# Varying a minibinder against a CopG family protein

Our target was a ribbon-helix-helix protein of the CopG family, from Pseudoclavibacter.

Target sequence: MSTPATSREAAHVLLDAVSVTEVSPDAAALAYERLVEVGAFVVQVEQGQGLDSDGDPDAEPPADGGPNQVKVNIELSNLLHANYMTLDWLIEELAHARDTTRDDIIIALREHLDSVAAK

Starting binder: SETIEYKFIKEEEGKDGIVEKSAILRIEKNGKSTLTIEARFPDDENPEEKADNIIRNVMEVIVLMLTGGASTKEEVKKEFEKKLGVKVEHN

A model of the two together, with the target as the first chain:
């Protein structure tokens, strides 16, 4: 039985991206490629008009093709879970380091986030 | 319903007519978080190549959000608009 190793590998990719963001202009692109390699997200692509022209055997394919429509669905659940795992661990470790509770850390974090959003 | 959707639409006039881009964030009851992006391209463009570009651009924004590379609400919005070519509407 495998663990949710995909979320763990995704968390490692994100941590690597954080570690090089200031010195690598390619950090996000490299992280994307690595997330693909570990299977961190699922992509479904739908293309074209979806019309089937088999009802008219003499019809040419649509000459203009119309606007080509592409629909991309990206499932982000594993990637968001990777972030949750990291956040959960950091909250616990910070509570431990400050000799306080997880709830106190969460309250402080909410206050910090509110102060940043006000800027 | 068991699905919540947010839709962002941008229409631009290009050389070959109107290009419409939209992004739909869909949240489902089963705990899945799905981002849906719809785009129309002129008929002289390769839709597979455009789909790959959309996926890469969207995931790069998501990586920036998750890694702190865009740390304010306005920075995240700006990167989203830049990479997806859409304007995020405020409520």
């Amino acid at each position: 039985m495998s663990t949710p190793a995909t979320s763990r590998e995704a968390a490692h990719v994100l941590l690597d991206a954080v570690s090089v963001t200031e010195v690598s202009p390619d950090a996000a692109a490299l992280a994307y490629e690595r997330l693909v390699e570990v299977g961190a997200f699922v992509v479904q692509v739908e293309q074209g008009q979806g019309l089937d022209s088999d009802g008219d055997p003499d019809a040419e394919p649509p000459a203009d093709g119309g606007p080509n429509q592409v629909k991309v669905n990206i499932e982000l659940s594993n990637l968001l879970h990777a972030n949750y795992m990291t956040l959960d661990w950091l909250i616990e470790e910070l509570a431990h380091a400050r000799d306080t509770t997880r709830d106190d850390i969460i309250i402080a974090l909410r206050e910090h986030l509110d102060s940043v959003a006000a800027k | 319903s068991e699905t919540i959707e947010y839709k962002f639409i941008k229409e631009e006039e290009g050389k070959d007519g109107i290009v419409e881009k939209s992004a739909i964030l869909r949240i489902e009851k089963n705990g899945k978080s799905t981002l849906t992006i719809e785009a129309r391209f002129p008929d002289d463009e390769n839709p597979e190549e455009k789909a790959d570009n959309i996926i890469r651009n969207v995931m790069e924004v998501i990586v920036l959000m998750l890694t702190g590379g865009a740390s304010t609400k306005e920075e995240v919005k700006k990167e989203f608009e830049k990479k997806l070519g859409v304007k995020v509407e405020h409520n």

Every structure and outcome here was predicted by computation, and none was measured.

## 1. S33→Q, L35→T and L66→Y

Let's begin with S33→Q, L35→T and L66→Y. On the binder's third strand, S33 and L35 made backbone hydrogen bonds with target L76 and I74, while L66, on its helix, touched target L14, L79 and N83. Owing to these changes, the predicted complex weakened greatly. No reliable pose emerged to tell us why, and the starting design remained our parent sequence.

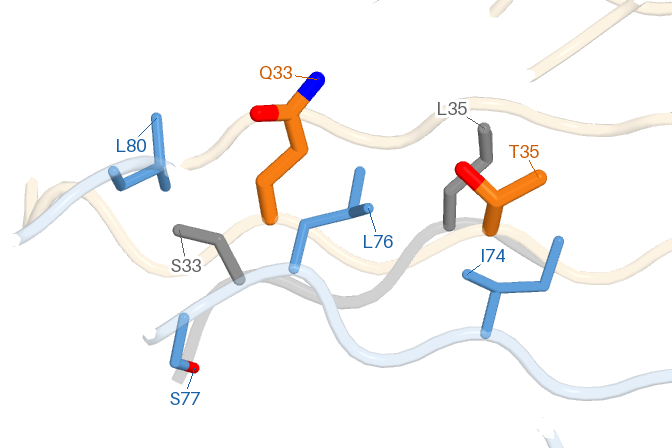
S33→Q and L35→T near target I74, L76, S77 and L80, with old side chains gray, new ones orange and target residues blue. Throughout, dashed lines are the polar contacts of just the one model drawn; some don't hold up in repeat predictions, and the text doesn't count them.

## 2. S33→A, M59→L and S71→Y

Next came S33→A, M59→L and S71→Y. Binder S33 bonded to target L76 and S77, M59 lay against target Y32, F41, I74 and L76, and loop residue S71 had no lasting partner. This candidate was expected to bind about as avidly as the parent sequence, which we kept. Alanine added packing against target L76 and L80, tyrosine reached target V116, and leucine lost target L76. Gains and losses may have cancelled.

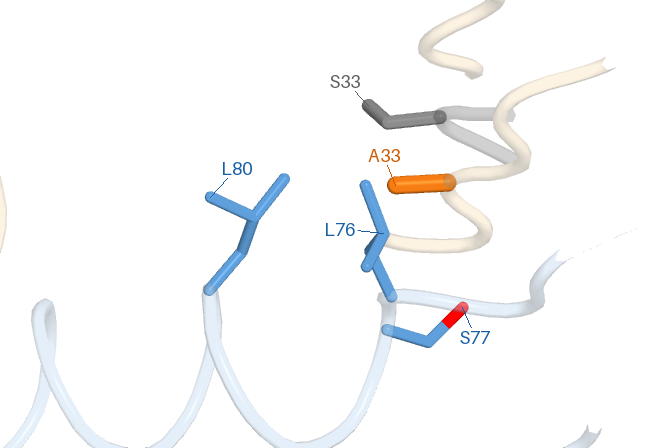
S33→A beside target L76, S77 and L80.

## 3. S33→N, E38→I and E60→R

S33→N replaced the same serine, alongside E38→I and E60→R, whose glutamates touched target K71 and A29 respectively. What they produced was weaker predicted binding. The pose was too uncertain to reveal a cause.

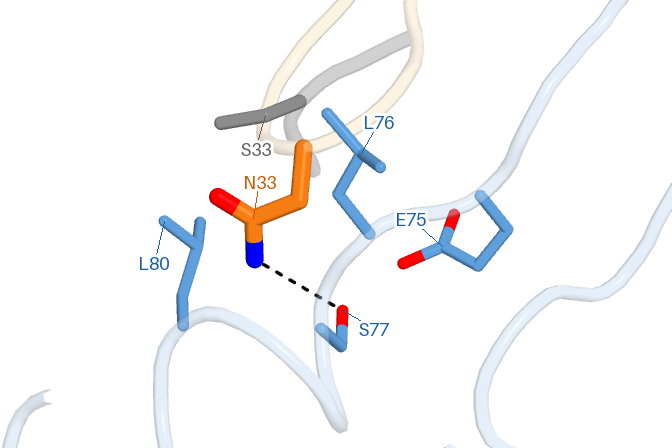
S33→N beside target E75, L76, S77 and L80.

## 4. I37→K and E48→H

Now consider I37→K and E48→H. Binder I37 paired its backbone with target V72, whereas E48 only grazed target Q47. With these changes, the modelled complex weakened sharply and had no dependable pose. Lysine may have been costly among the target's nonpolar side chains.

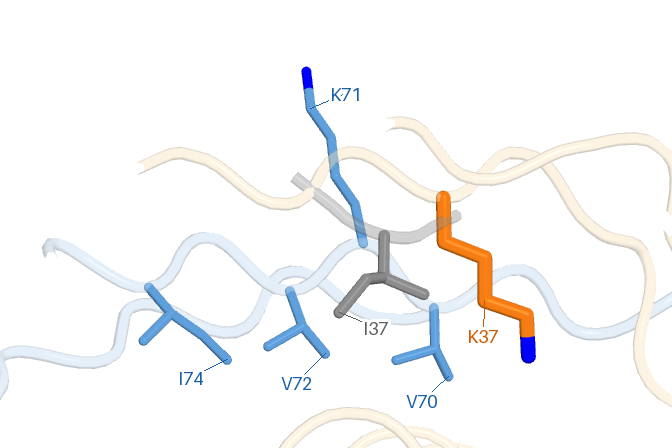
I37→K laid onto the parent sequence's pose, near target V70, K71, V72 and I74.

## 5. A51→M and V63→I

A51→M and V63→I enlarged two helix residues, the first skimming target V45, V70 and V72, the second resting on target A28. This binder was predicted to bind more avidly and became the parent sequence. Methionine settled against target V70 and V72, and isoleucine reached target A28, A31, Y32 and L35. Either or both probably filled spare hydrophobic space.

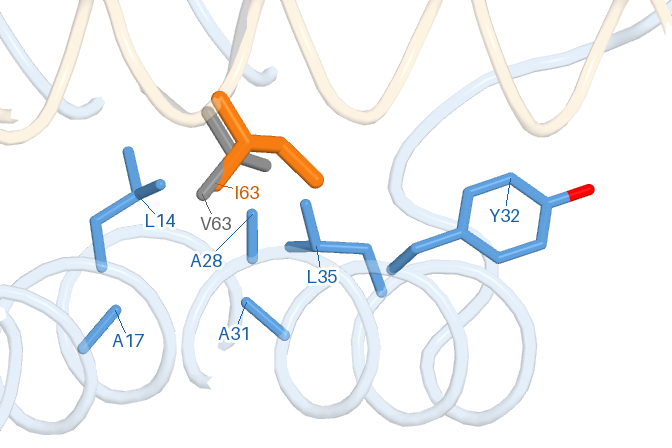
V63→I among target A28, A31, Y32 and L35.

## 6. K32→E and I63→L

K32→E reversed a charge that formed a salt bridge with target E75, while I63→L reshaped the isoleucine we just met. The computed result was weaker binding. The bridge vanished, and leucine traded target A28 for L79. Charge repulsion or altered fit could have been responsible.

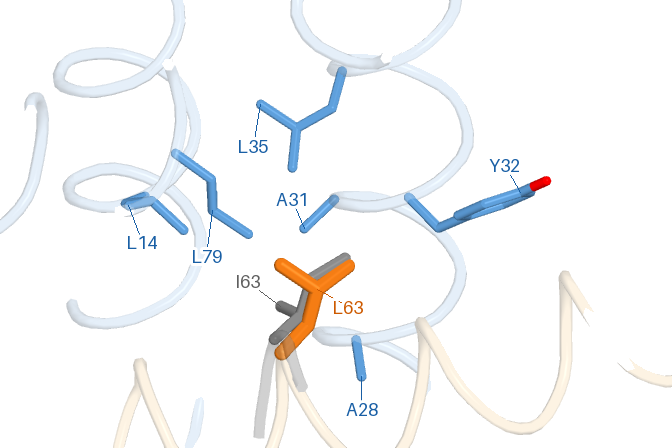
I63→L among target A28, A31, Y32, L35 and L79.

## 7. I37→R, E38→A and L66→A

Here we had I37→R, E38→A and L66→A. Binder I37 lay against target V72, E38 formed a salt bridge with target K71, and L66 touched target L79 and N83. Owing to this trio, the predicted complex weakened severely. Without a trustworthy pose, we could only suspect a buried charge and lost side-chain contacts.

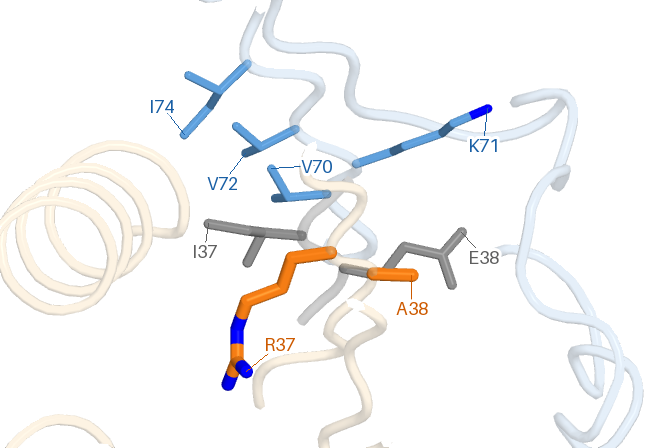
I37→R and E38→A near target V70, K71, V72 and I74.

## 8. A39→S and F41→H

A39→S and F41→H altered loop residues whose backbones bonded to target V70 and N68 respectively. The candidate was expected to bind about as avidly as the parent sequence and was set aside. Both positions lost steady contact, and the strand slid two residues along, pairing binder G31, S33 and L35 with target L76, I74 and V72. The new pairing perhaps compensated.

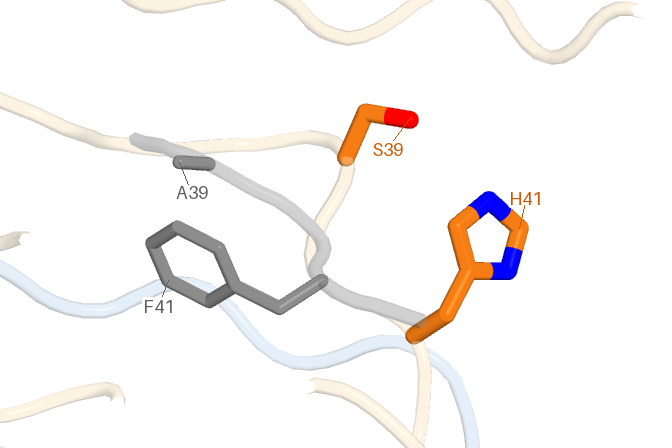
A39→S and F41→H, with the old binder laid onto the new pose and no target residue near enough to draw.

## 9. L35→M, I37→Y and I62→W

What about L35→M, I37→Y and I62→W? Binder L35 nestled against target I74 and L76, and I37 against target V72, while I62 lacked a steady contact. These changes produced weaker predicted binding. Tryptophan reached target L76, but the strand positions kept only their backbone bonds, suggesting that their lost packing mattered.

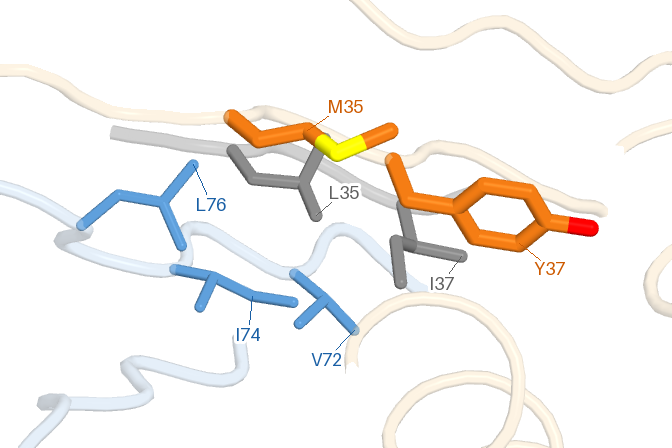
L35→M and I37→Y opposite target V72, I74 and L76.

## 10. S33→A and A39→K

S33→A returned, now with A39→K. Binder S33 contacted target L76 and S77, and A39 paired with target V70. Owing to these changes, the modelled complex strengthened, giving us a new parent sequence. Alanine again reached target L80, and lysine preserved the backbone bond. A methyl group plausibly suited the nearby leucines, although neither change was tested alone.

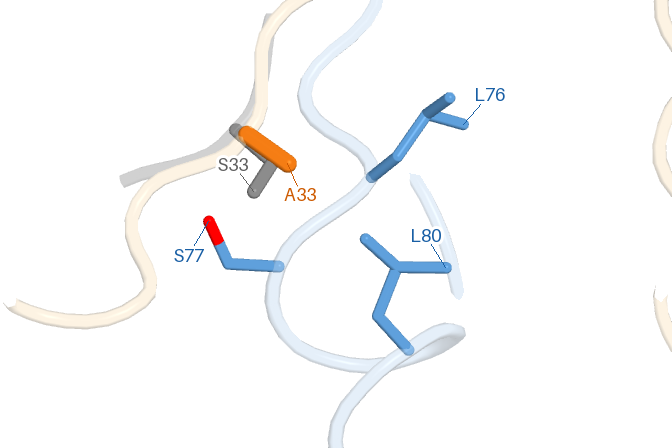
S33→A next to target L76, S77 and L80.

## 11. P42→L, T67→I and G69→K

Then came P42→L, T67→I and G69→K. Binder P42 had a backbone hydrogen bond to target N68, T67 touched target L14 and V18, and G69 had no regular partner. This binder was predicted to bind far more avidly and became the parent sequence.

Isoleucine covered target L14, A17 and V18, lysine met target T21 and formed a salt bridge with E22, and leucine merely brushed target V70. The strand also slid, pairing binder A33 with target I74. Since similar sliding brought candidate 8 no net gain, the added nonpolar packing and charge pairing seemed likelier explanations.

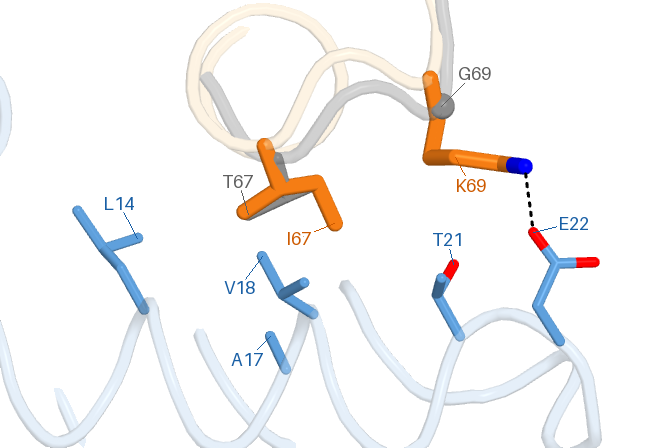
T67→I and G69→K near target L14, A17, V18, T21 and E22.

## 12. I55→V and L66→M

I55→V and L66→M both lay on the helix. Binder I55 touched target V43 and V72, while L66 touched target L79 and hydrogen-bonded to N83. What they produced was essentially unaltered predicted binding, so neither was kept. Valine lost target V72 and methionine gained target L80, possibly an even trade.

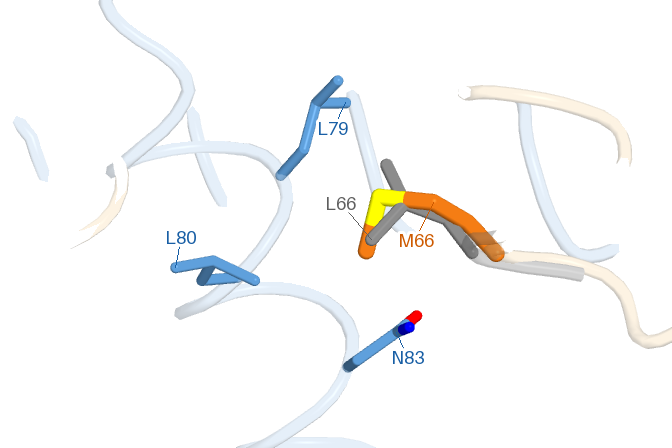
L66→M beside target L79, L80 and N83.

## 13. A33→S and I55→F

A33→S restored serine opposite target I74, and I55→F put a ring where isoleucine met target V43 and V72. With this pair, the computed complex weakened greatly. Phenylalanine instead contacted target Y32, F41 and I74, and the strand slipped back to its earlier pairing. The ring may have been too bulky, though serine could have contributed.

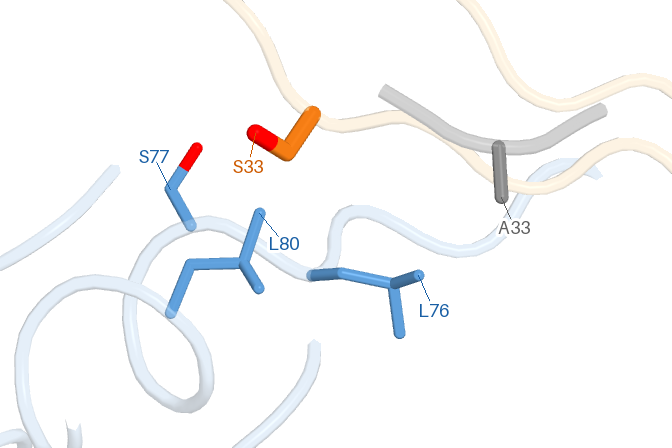
A33→S near target L76, S77 and L80, with the old binder laid onto the new pose.

## 14. L66→V and K69→L

L66→V shortened the residue beside target L79 and N83, and K69→L replaced the partner of target T21 and E22. The candidate was expected to bind less avidly than the parent sequence. Valine now touched target L14, and leucine target V23 and S24. Losing the salt bridge and the packing against target L79 probably outweighed those contacts.

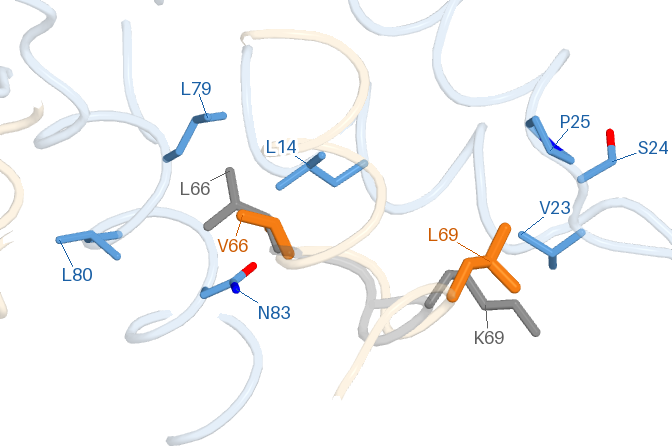
K69→L and L66→V near target L14, V23, S24, L79 and N83.

## 15. E38→P and D43→K

E38→P and D43→K removed two acidic residues, one just brushing target N68 and Q69, the other without a steady partner. Predicted binding came out much the same, and the parent sequence stayed. Proline made the same glancing contacts and lysine found no partner, suggesting that both positions were peripheral in this pose.

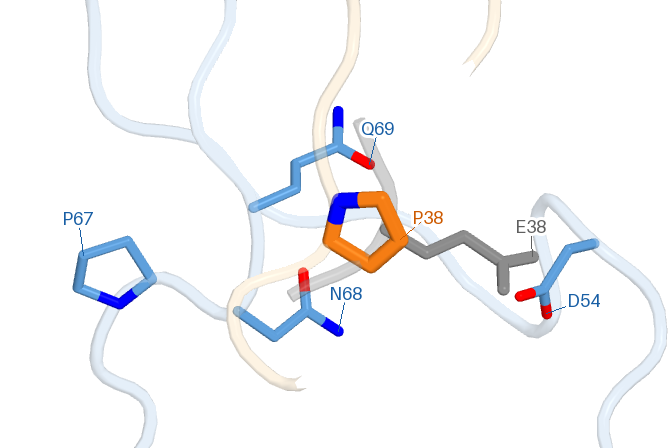
E38→P near target D54, P67, N68 and Q69.

## 16. K32→R and I37→V

Now take K32→R and I37→V. In this pose binder K32 only skimmed target I74, and I37 paired with target V70. The modelled complex held about as before, and neither change was retained. Arginine made only faint contacts, while valine kept the backbone bond, presumably because it suits a strand much as isoleucine does.

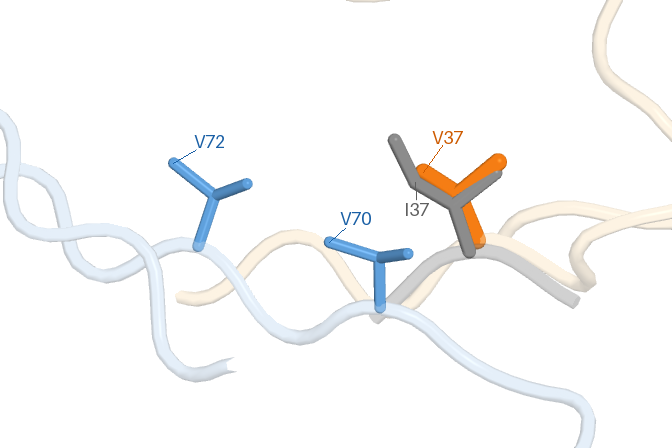
I37→V beside target V70 and V72.

## 17. M59→V and L66→W

M59→V shrank the residue spanning target Y32, F41, I74 and L76, and L66→W enlarged the one beside target L79 and N83. This binder was predicted to bind less avidly than the parent sequence. Tryptophan covered target L79, L80 and N83, but valine missed target L76, and binder I67 lost target L14. Valine's short reach or crowding by tryptophan might have been the cause.

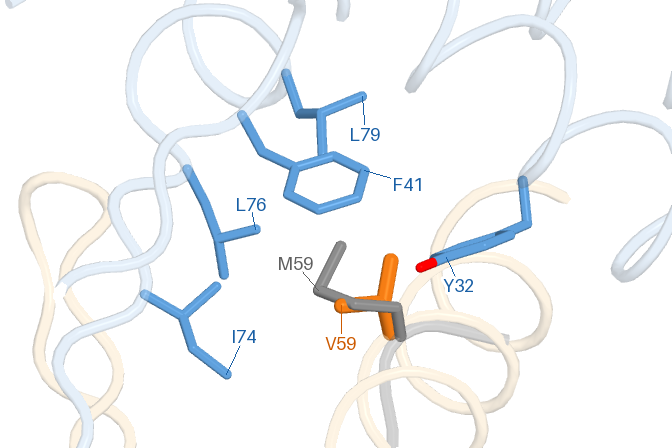
M59→V among target Y32, F41, I74, L76 and L79.

## What the predictions favored

Candidate 11 was the best overall, predicted to bind far better than the start. It carried S33→A, A39→K, P42→L, A51→M, V63→I, T67→I and G69→K.

Final binder: SETIEYKFIKEEEGKDGIVEKSAILRIEKNGKATLTIEKRFLDDENPEEKMDNIIRNVMEVIILMLIGKASTKEEVKKEFEKKLGVKVEHN

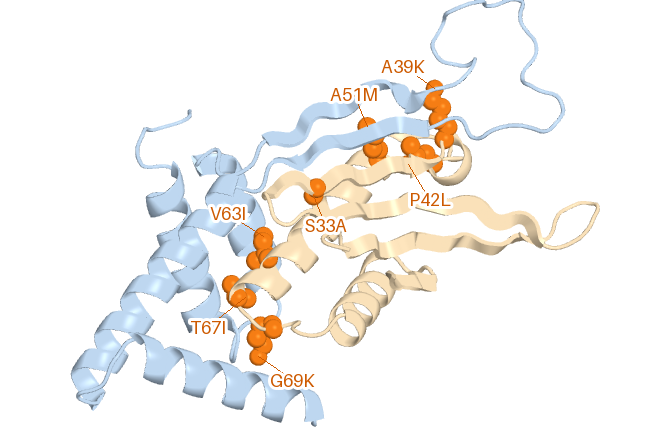
The final complex, with the target pale blue, the binder pale orange and side chains that differ from the start as orange spheres.

So what did this target want? The predictions favored a strand whose backbone paired, through binder positions 31, 33, 35, 37 and 39, with the target from L76 back to N68. Small alanine suited position 33, leucine suited 35, and isoleucine or valine suited 37.

They also favored a nonpolar helix face. Binder M51 and I55 met the target's strand valines, M59 reached across target Y32, F41, I74 and L76, and I63, L66 and I67 fitted against the target's helices. Just beyond, binder K69 complemented target E22.

Because changes came in groups, our cautions were tentative. The predictions disfavored candidates with positive charge at binder position 37, larger polar residues at 33, aromatic bulk at 37, 55 or 66, short side chains at 59 or 66, or leucine replacing the lysine at 69.